# A minibinder against a Fido domain-containing protein

The target is a Fido domain-containing protein from Rhodobacterales.

Target sequence: MTAEENGYAWPNADAILDETSAFMDTMGHRMVLNDRDAFEAGLERARSAAEYQPEAKLAYLAALMYDGIATPHALMDGNKRAGAIAALTLITLNGSFLDVSETDLEAKLRARVAGKLSVSDLAEYFEANTYPDIQ

Starting binder sequence: MTDAEQREAARARFIRFLEDHLGVPPGEQEPLVEQFLALFARLKRGLKGQIQDIEGLSDAEKARRERAFPANAYLIPITAFMPPLSDSSN

Structure prediction before any mutation:
Amino acid sequence: MTAEENGYAWPNADAILDETSAFMDTMGHRMVLNDRDAFEAGLERARSAAEYQPEAKLAYLAALMYDGIATPHALMDGNKRAGAIAALTLITLNGSFLDVSETDLEAKLRARVAGKLSVSDLAEYFEANTYPDIQ
Amino acid sequence: MTDAEQREAARARFIRFLEDHLGVPPGEQEPLVEQFLALFARLKRGLKGQIQDIEGLSDAEKARRERAFPANAYLIPITAFMPPLSDSSN
Repeated sequence: MTAEENGYAWPNADAILDETSAFMDTMGHRMVLNDRDAFEAGLERARSAAEYQPEAKLAYLAALMYDGIATPHALMDGNKRAGAIAALTLITLNGSFLDVSETDLEAKLRARVAGKLSVSDLAEYFEANTYPDIQ
Repeated sequence: MTDAEQREAARARFIRFLEDHLGVPPGEQEPLVEQFLALFARLKRGLKGQIQDIEGLSDAEKARRERAFPANAYLIPITAFMPPLSDSSN
């Protein structure tokens, strides 16, 4: 059971790993988790930022979550996918959505892992394209 | 939008992606569309379950958050259809 903390609902590590495993299985690949502590630390980075920076926006936290999972290599393969699942899950759990083209998103996510895009630039991209529910 | 309407909209968008960006001709699309729709449906179910599990939210607030599913649930499966950078990196 998950309660909101610091004004946000937060995905948990097992849920993200289960979805990542299902994605990889569907495409004929087996997920291998090499370092669970590193994965959980990467996932926790955004929650810690929210505690430390109460003004942080959801889209910024989602970019941190992507980066904290996609770059440290806690999985043998699929780190970018796990990061994307986590970031978009965070946005969805809090009632927002990311409105971007699929190819542009993929290019940004690849550029971040390749070191060609800073985490701040990724956060700006998410902030510019994340919308609250129409309430 | 009903689940069926969401599924059909996602299918149409993915077909455009296959044709416009990957050059996949219509006769070769069906296995890829089936894989995509399976991932899309699974992600929607997982997100719904996670929202339903949030303690202290009203049914109305949970329903409001579920309206984000089509946009967010579409984007993640797309990464499965692009080549991985490498098995060891991501």

The structures and outcomes described here are computed predictions, not measurements, and real binding may differ.

## The binder's tail and the end of its third helix

Once glycine is put in place of Pro84, the binder is predicted to grip the target far more tightly than the starting design does. The proline, in the tail loop, only grazes target Arg110, whereas the glycine backbone hydrogen-bonds to target Glu106. Proline has no backbone NH and restricts the chain, so glycine probably frees the loop to settle against the target. Binder His21 and Thr79 also gain hydrogen bonds to target Glu106 and Arg81, respectively, although contacts with target Leu98 are lost. This mutant becomes the running best.

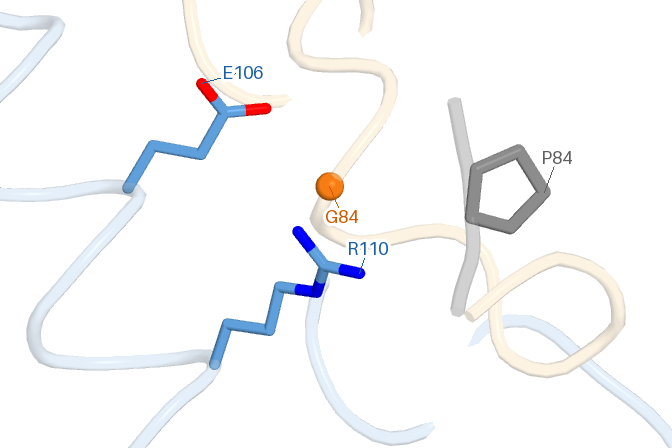
Glycine (orange) in place of Pro84 (gray), with target Glu106 and Arg110 in blue and the old binder laid onto the new pose. Throughout, dashed lines are the polar contacts of just the one model drawn; only those that persist from model to model count as bonds in the text.

If you put alanine in place of Asp87, predicted binding stays put. This tail aspartate forms a salt bridge with target Lys80 and hydrogen bonds with Gly78 and Asn79, but it also sits near the like charge of target Asp77. Alanine keeps only the backbone hydrogen bond to Asp77, so lost attraction and relieved repulsion may cancel. Asp87 stays.

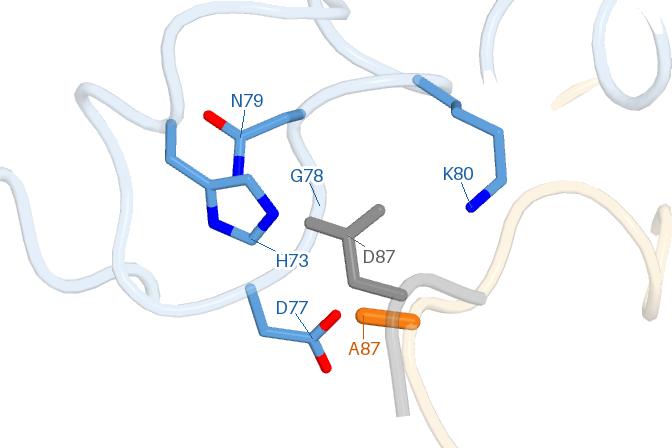
Alanine in place of Asp87, beside target Asp77, Gly78, Asn79 and Lys80.

According to the prediction, the mutant with valine in place of Ile78 binds much as the running best does. Both side chains rest against target Glu102 from the third helix, suggesting that isoleucine's extra carbon adds little. The replacement is not kept.

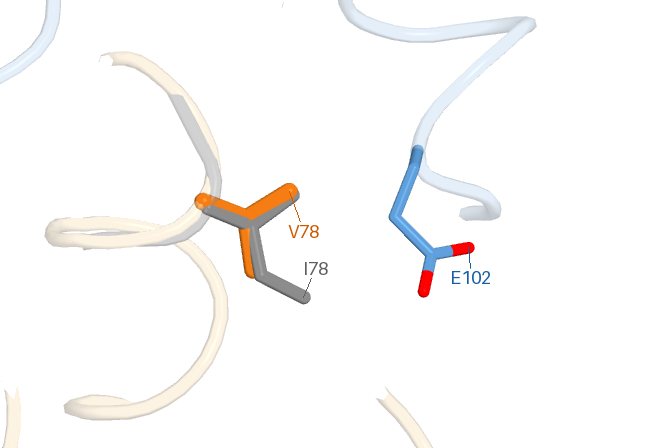
Valine in place of Ile78, beside target Glu102.

Carrying glycine in place of Ser86, the binder is expected to bind like the running best. The serine merely brushes target Asp77, Lys80 and Arg81, while the glycine backbone hydrogen-bonds to Lys80. That extra bond in the tail brings no clear benefit, and serine stays.

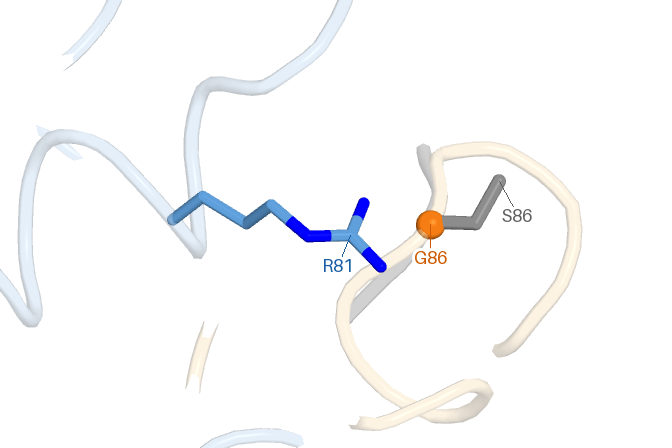
Glycine in place of Ser86, near target Arg81.

With alanine in place of Pro77, the modelled grip is tighter than that of the running best. Either residue only skims target Phe23, so direct contact does not explain the gain. On the second helix, however, binder Leu43 now meets target Glu19 and Phe23, and binder Leu47 meets target Thr92, while binder His21 loses its hydrogen bonds to the target. Removing a proline from the third helix may let the helices seat better together. Ala77 joins Gly84 in the running best.

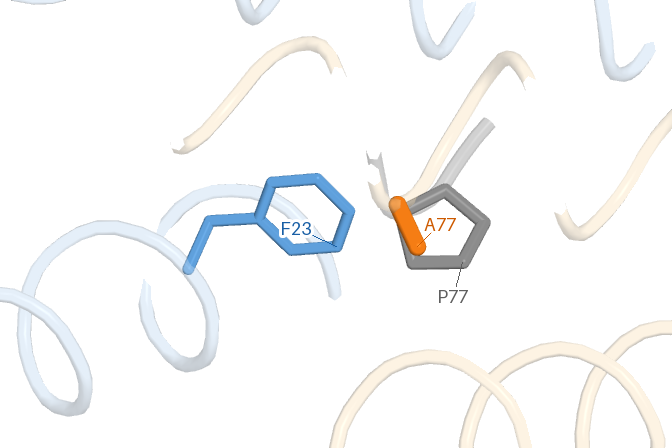
Alanine in place of Pro77, near target Phe23.

## The target's N-terminus and the binder's helices

If you put histidine in place of Ile54, computed binding is about unchanged. This loop isoleucine lies against target Glu4 and Ala9, and histidine keeps only Ala9. Binder Asp53 and Glu55 also let go of the target's N-terminus, while binder Leu75 and Ala80 gain contacts elsewhere. Either these changes balance or the hold on the terminus matters little. Ile54 remains.

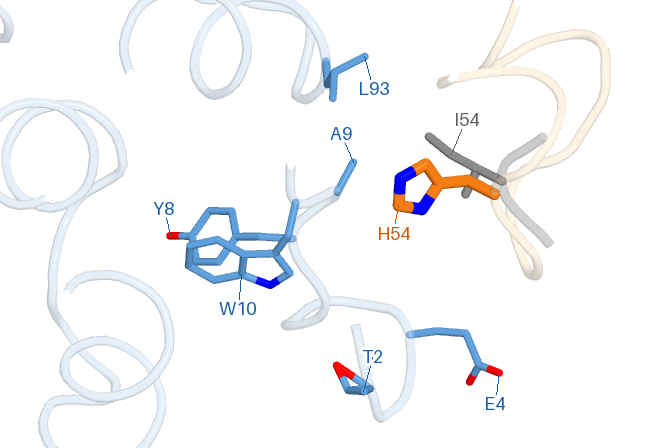
Histidine in place of Ile54, with target Thr2, Glu4, Ala9 and Leu93.

The prediction has the mutant with serine in place of Arg65 binding worse than the running best. From the third helix, arginine forms a salt bridge with target Glu4, hydrogen-bonds to the backbone of target Leu93 and lies along Asn94 and Gly95. Serine manages only a hydrogen bond to the Gly95 backbone. It is probably too short to cover the end of this target helix, and arginine stays.

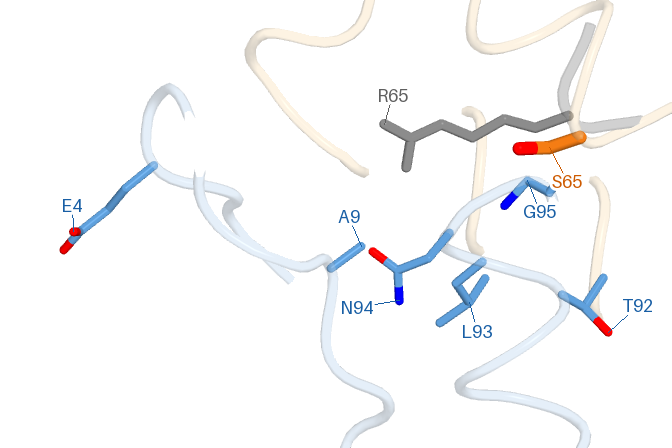
Serine in place of Arg65, with target Glu4, Leu93, Asn94 and Gly95.

Carrying phenylalanine in place of Leu43, the binder is predicted to match the running best. The ring keeps this second-helix position against target Glu19 and Phe23 and also reaches Ile85. Nearby, binder Gln35 and Arg42 lose contacts with target Thr26 and Asp18, so the added bulk may simply redistribute the packing. Leu43 is retained.

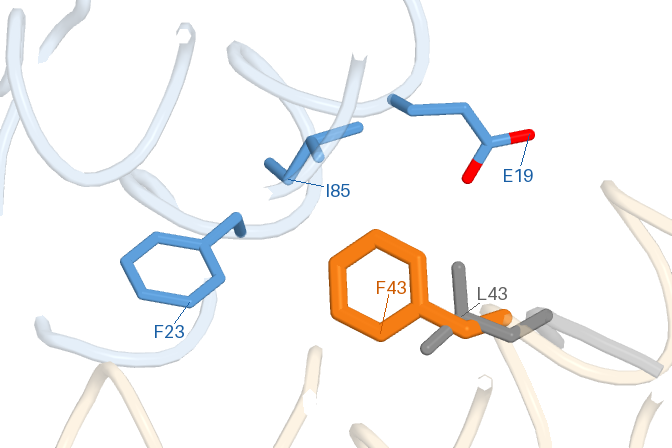
Phenylalanine in place of Leu43, with target Glu19, Phe23 and Ile85.

Once arginine is in place of His21, the expected grip is about that of the running best. Both residues touch target Thr103 from the first helix, and arginine adds a salt bridge with target Glu106. Such a pair must pay for displacing water and ordering a long side chain, which may leave no net gain. His21 stays.

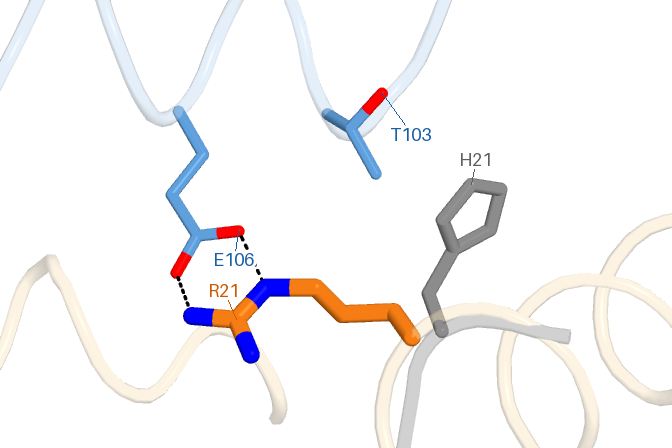
Arginine in place of His21, beside target Thr103 and Glu106.

If you put leucine in place of Arg65, predicted binding goes down. Leucine still touches target Gly95 but gives up Asn94, the Glu4 salt bridge and the hydrogen bond to the Leu93 backbone. Taken with the serine mutant, this suggests that the site needs both reach and a polar tip. The running best keeps its arginine.

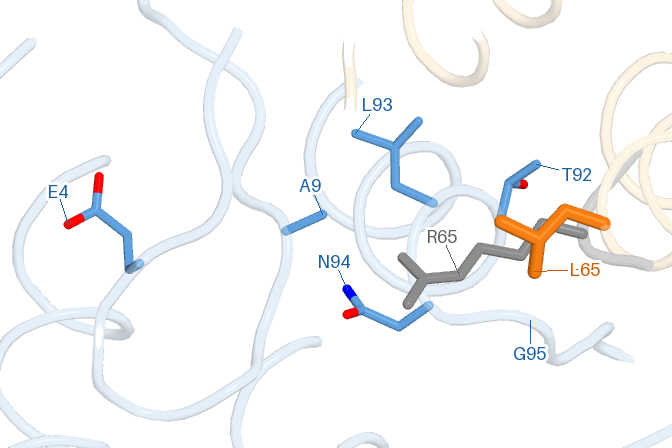
Leucine in place of Arg65, with target Glu4, Leu93, Asn94 and Gly95.

## The faces of the second and third helices

According to the prediction, the mutant with isoleucine in place of Phe69 binds better than the running best. The phenylalanine leans on target Thr92, which isoleucine hardly reaches, while farther along the third helix binder Leu75 gains contact with target Leu105. A smaller side chain may let the helix sit more comfortably, though the contacts do not establish the cause. Ile69 is carried forward with Ala77 and Gly84.

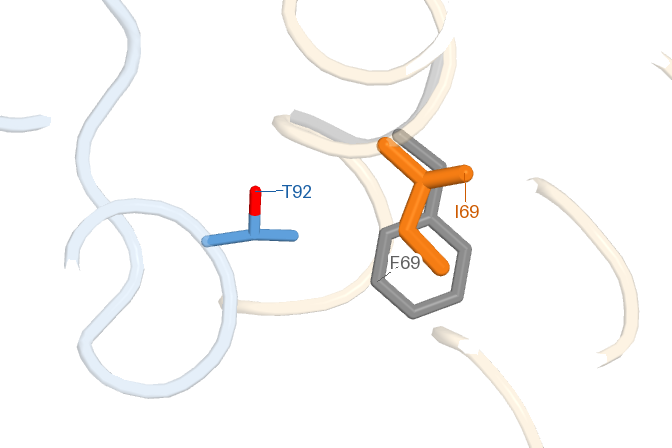
Isoleucine in place of Phe69, near target Thr92.

Carrying alanine in place of Leu75, the binder is computed to bind like the running best. Leucine nestles among target Leu98, Val100 and Leu105, whereas alanine makes only glancing contact with target Leu88 and Leu105. Losing that much hydrophobic packing usually has a cost, but binder Met82 now reaches target Leu105 and may compensate. Leu75 stays.

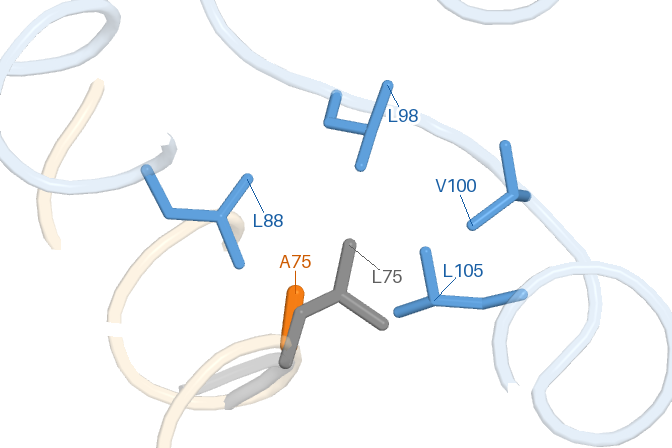
Alanine in place of Leu75, with target Leu88, Leu98, Val100 and Leu105.

Once isoleucine is in place of Leu39, the binder is predicted to hold on about as tightly as the running best. Both isomers sit against target Phe23 and Thr26 from the second helix, so this patch seems indifferent to where the side chain branches. Leucine is kept.

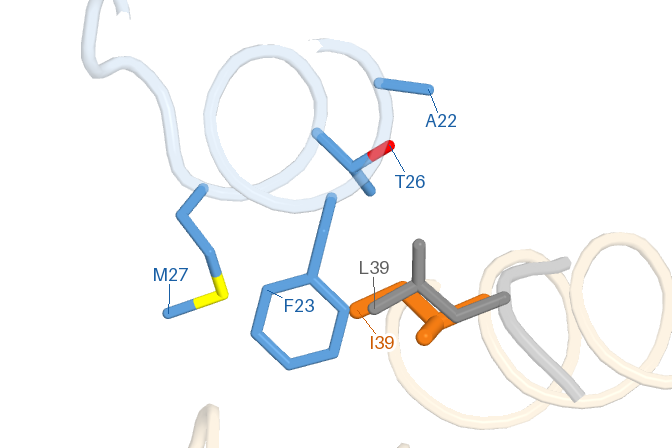
Isoleucine in place of Leu39, with target Ala22, Phe23, Thr26 and Met27.

If you put lysine in place of Arg65, modelled binding holds steady. Lysine loses the salt bridge with target Glu4, but it lies against target Leu93 and Gly95 and keeps the hydrogen bond to the Leu93 backbone, which serine and leucine both lacked. The likely requirement is therefore a long, positive donor at the C-terminal end of this target helix, where backbone carbonyls are typically exposed. Arg65 remains in the running best.

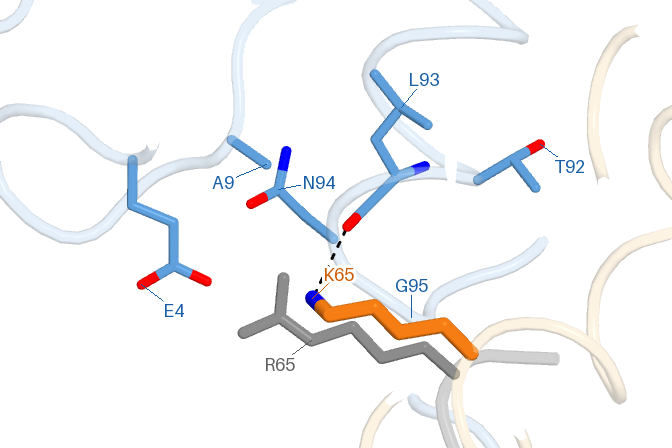
Lysine in place of Arg65, with target Glu4, Leu93, Asn94 and Gly95.

## The tip of the tail and the helix flanks

The prediction puts the mutant with asparagine in place of Ser89 level with the running best. Either residue hydrogen-bonds to target Arg110 through its own backbone, which presumably makes the side chain unimportant. Serine stays.

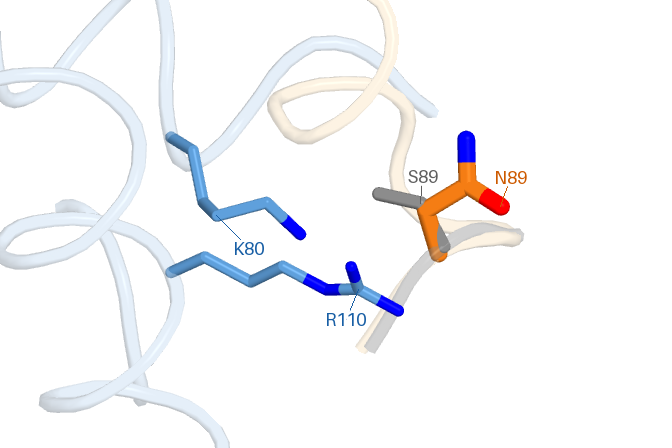
Asparagine in place of Ser89, near target Lys80 and Arg110.

Carrying glutamine in place of Asp87, the binder is expected to bind about as well as the running best. The neutral amide removes the like-charge pairing with target Asp77 and hydrogen-bonds to target His73, but gives up the links to target Asn79 and Lys80. As with alanine, gains and losses appear to offset each other, and aspartate is retained.

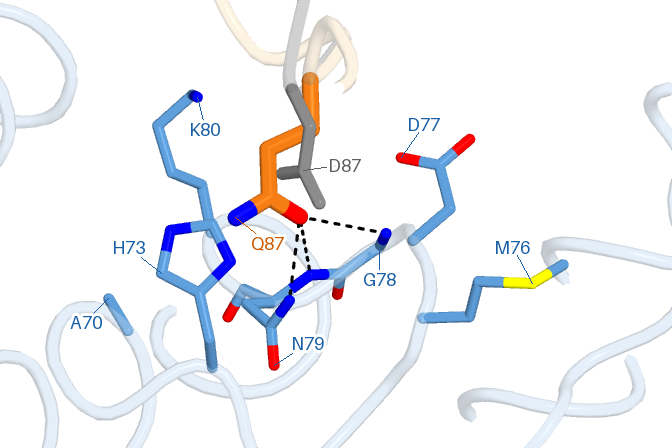
Glutamine in place of Asp87, with target His73, Asp77, Asn79 and Lys80.

With histidine in place of Arg42, the computed grip is about as tight as the running best's. On the second helix, arginine forms a salt bridge with target Glu19 and rests on target Ala22. Histidine keeps Ala22 and offers Glu19 a hydrogen bond, apparently an adequate substitute. Arg42 stays.

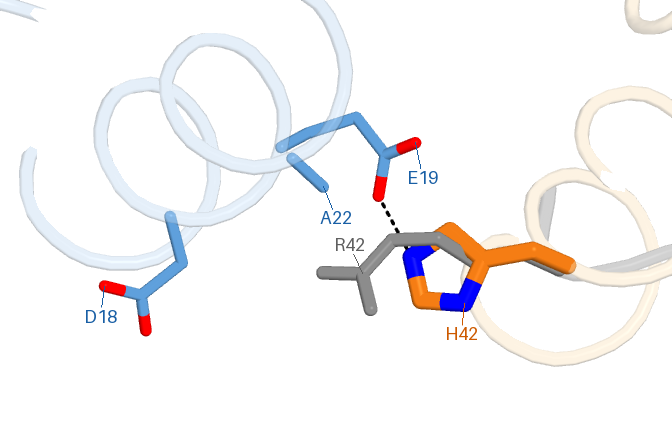
Histidine in place of Arg42, beside target Asp18, Glu19 and Ala22.

If you put tryptophan in place of Arg67, predicted binding hardly moves. This third-helix arginine pairs with Asp133 near the target's C-terminus, while tryptophan finds no lasting contact with the target. The salt bridge therefore seems to contribute little. The replacement is not carried forward.

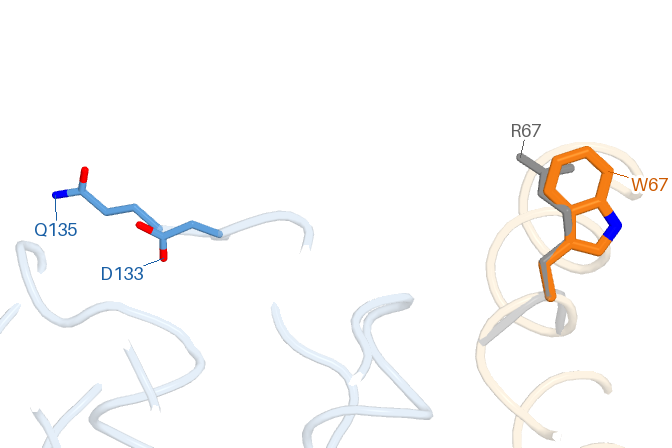
Tryptophan in place of Arg67, with target Asp133 and Gln135.

According to the prediction, the mutant with glutamine in place of Leu39 binds much like the running best. Glutamine still lies against target Phe23 and Thr26 and adds a hydrogen bond to the Phe23 backbone, which may just repay the cost of taking its amide out of water. As with isoleucine, covering the patch seems to be enough. Leu39 stays.

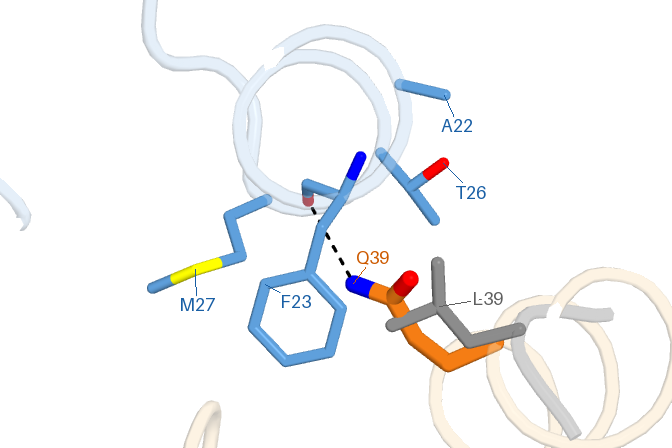
Glutamine in place of Leu39, with target Ala22, Phe23, Thr26 and Met27.

## The interface as a whole

The best design overall carries isoleucine in place of Phe69, alanine in place of Pro77 and glycine in place of Pro84. It is predicted to bind far better than the starting design, and its interface is modelled with confidence.

Final binder sequence: MTDAEQREAARARFIRFLEDHLGVPPGEQEPLVEQFLALFARLKRGLKGQIQDIEGLSDAEKARRERAIPANAYLIAITAFMPGLSDSSN

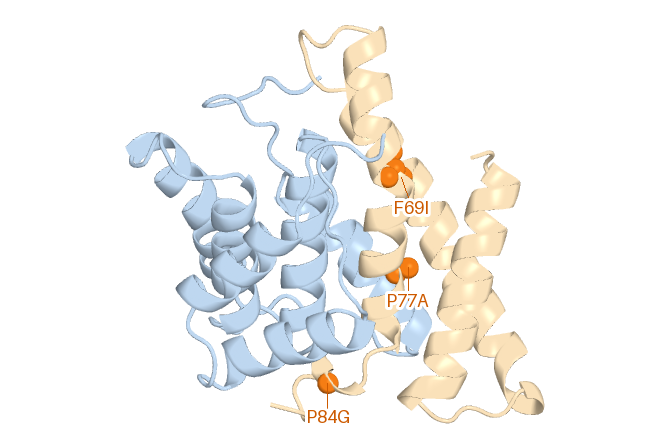
The final complex, with the target pale blue, the binder pale orange and the side chains that differ from the start as orange spheres.

The predictions favor a binder that lays its second and third helices across the target's nonpolar surface. Binder Leu39, Leu43 and Ile76 gather around target Phe23, and binder Leu47 and Ile51 cover target Thr89, Thr92 and Leu93. Polar groups meet the target backbone, with binder Asn72 bonding to Ser96 and Leu98 and binder Arg13 to Val100. Of these binder positions only 39 and 43 are varied: the first accepts medium-sized side chains, even a polar one, and the second accepts leucine or phenylalanine.

The clearest predicted preferences are for glycine at binder position 84, whose backbone meets target Glu106, alanine at 77, isoleucine over phenylalanine at 69, and arginine or lysine at 65 to reach the backbone of target Leu93. Adding or removing salt bridges at binder positions 21, 42, 67 and 87 makes little computed difference. What the predictions advise against is proline at 77 or 84, and a short or purely hydrophobic side chain at 65.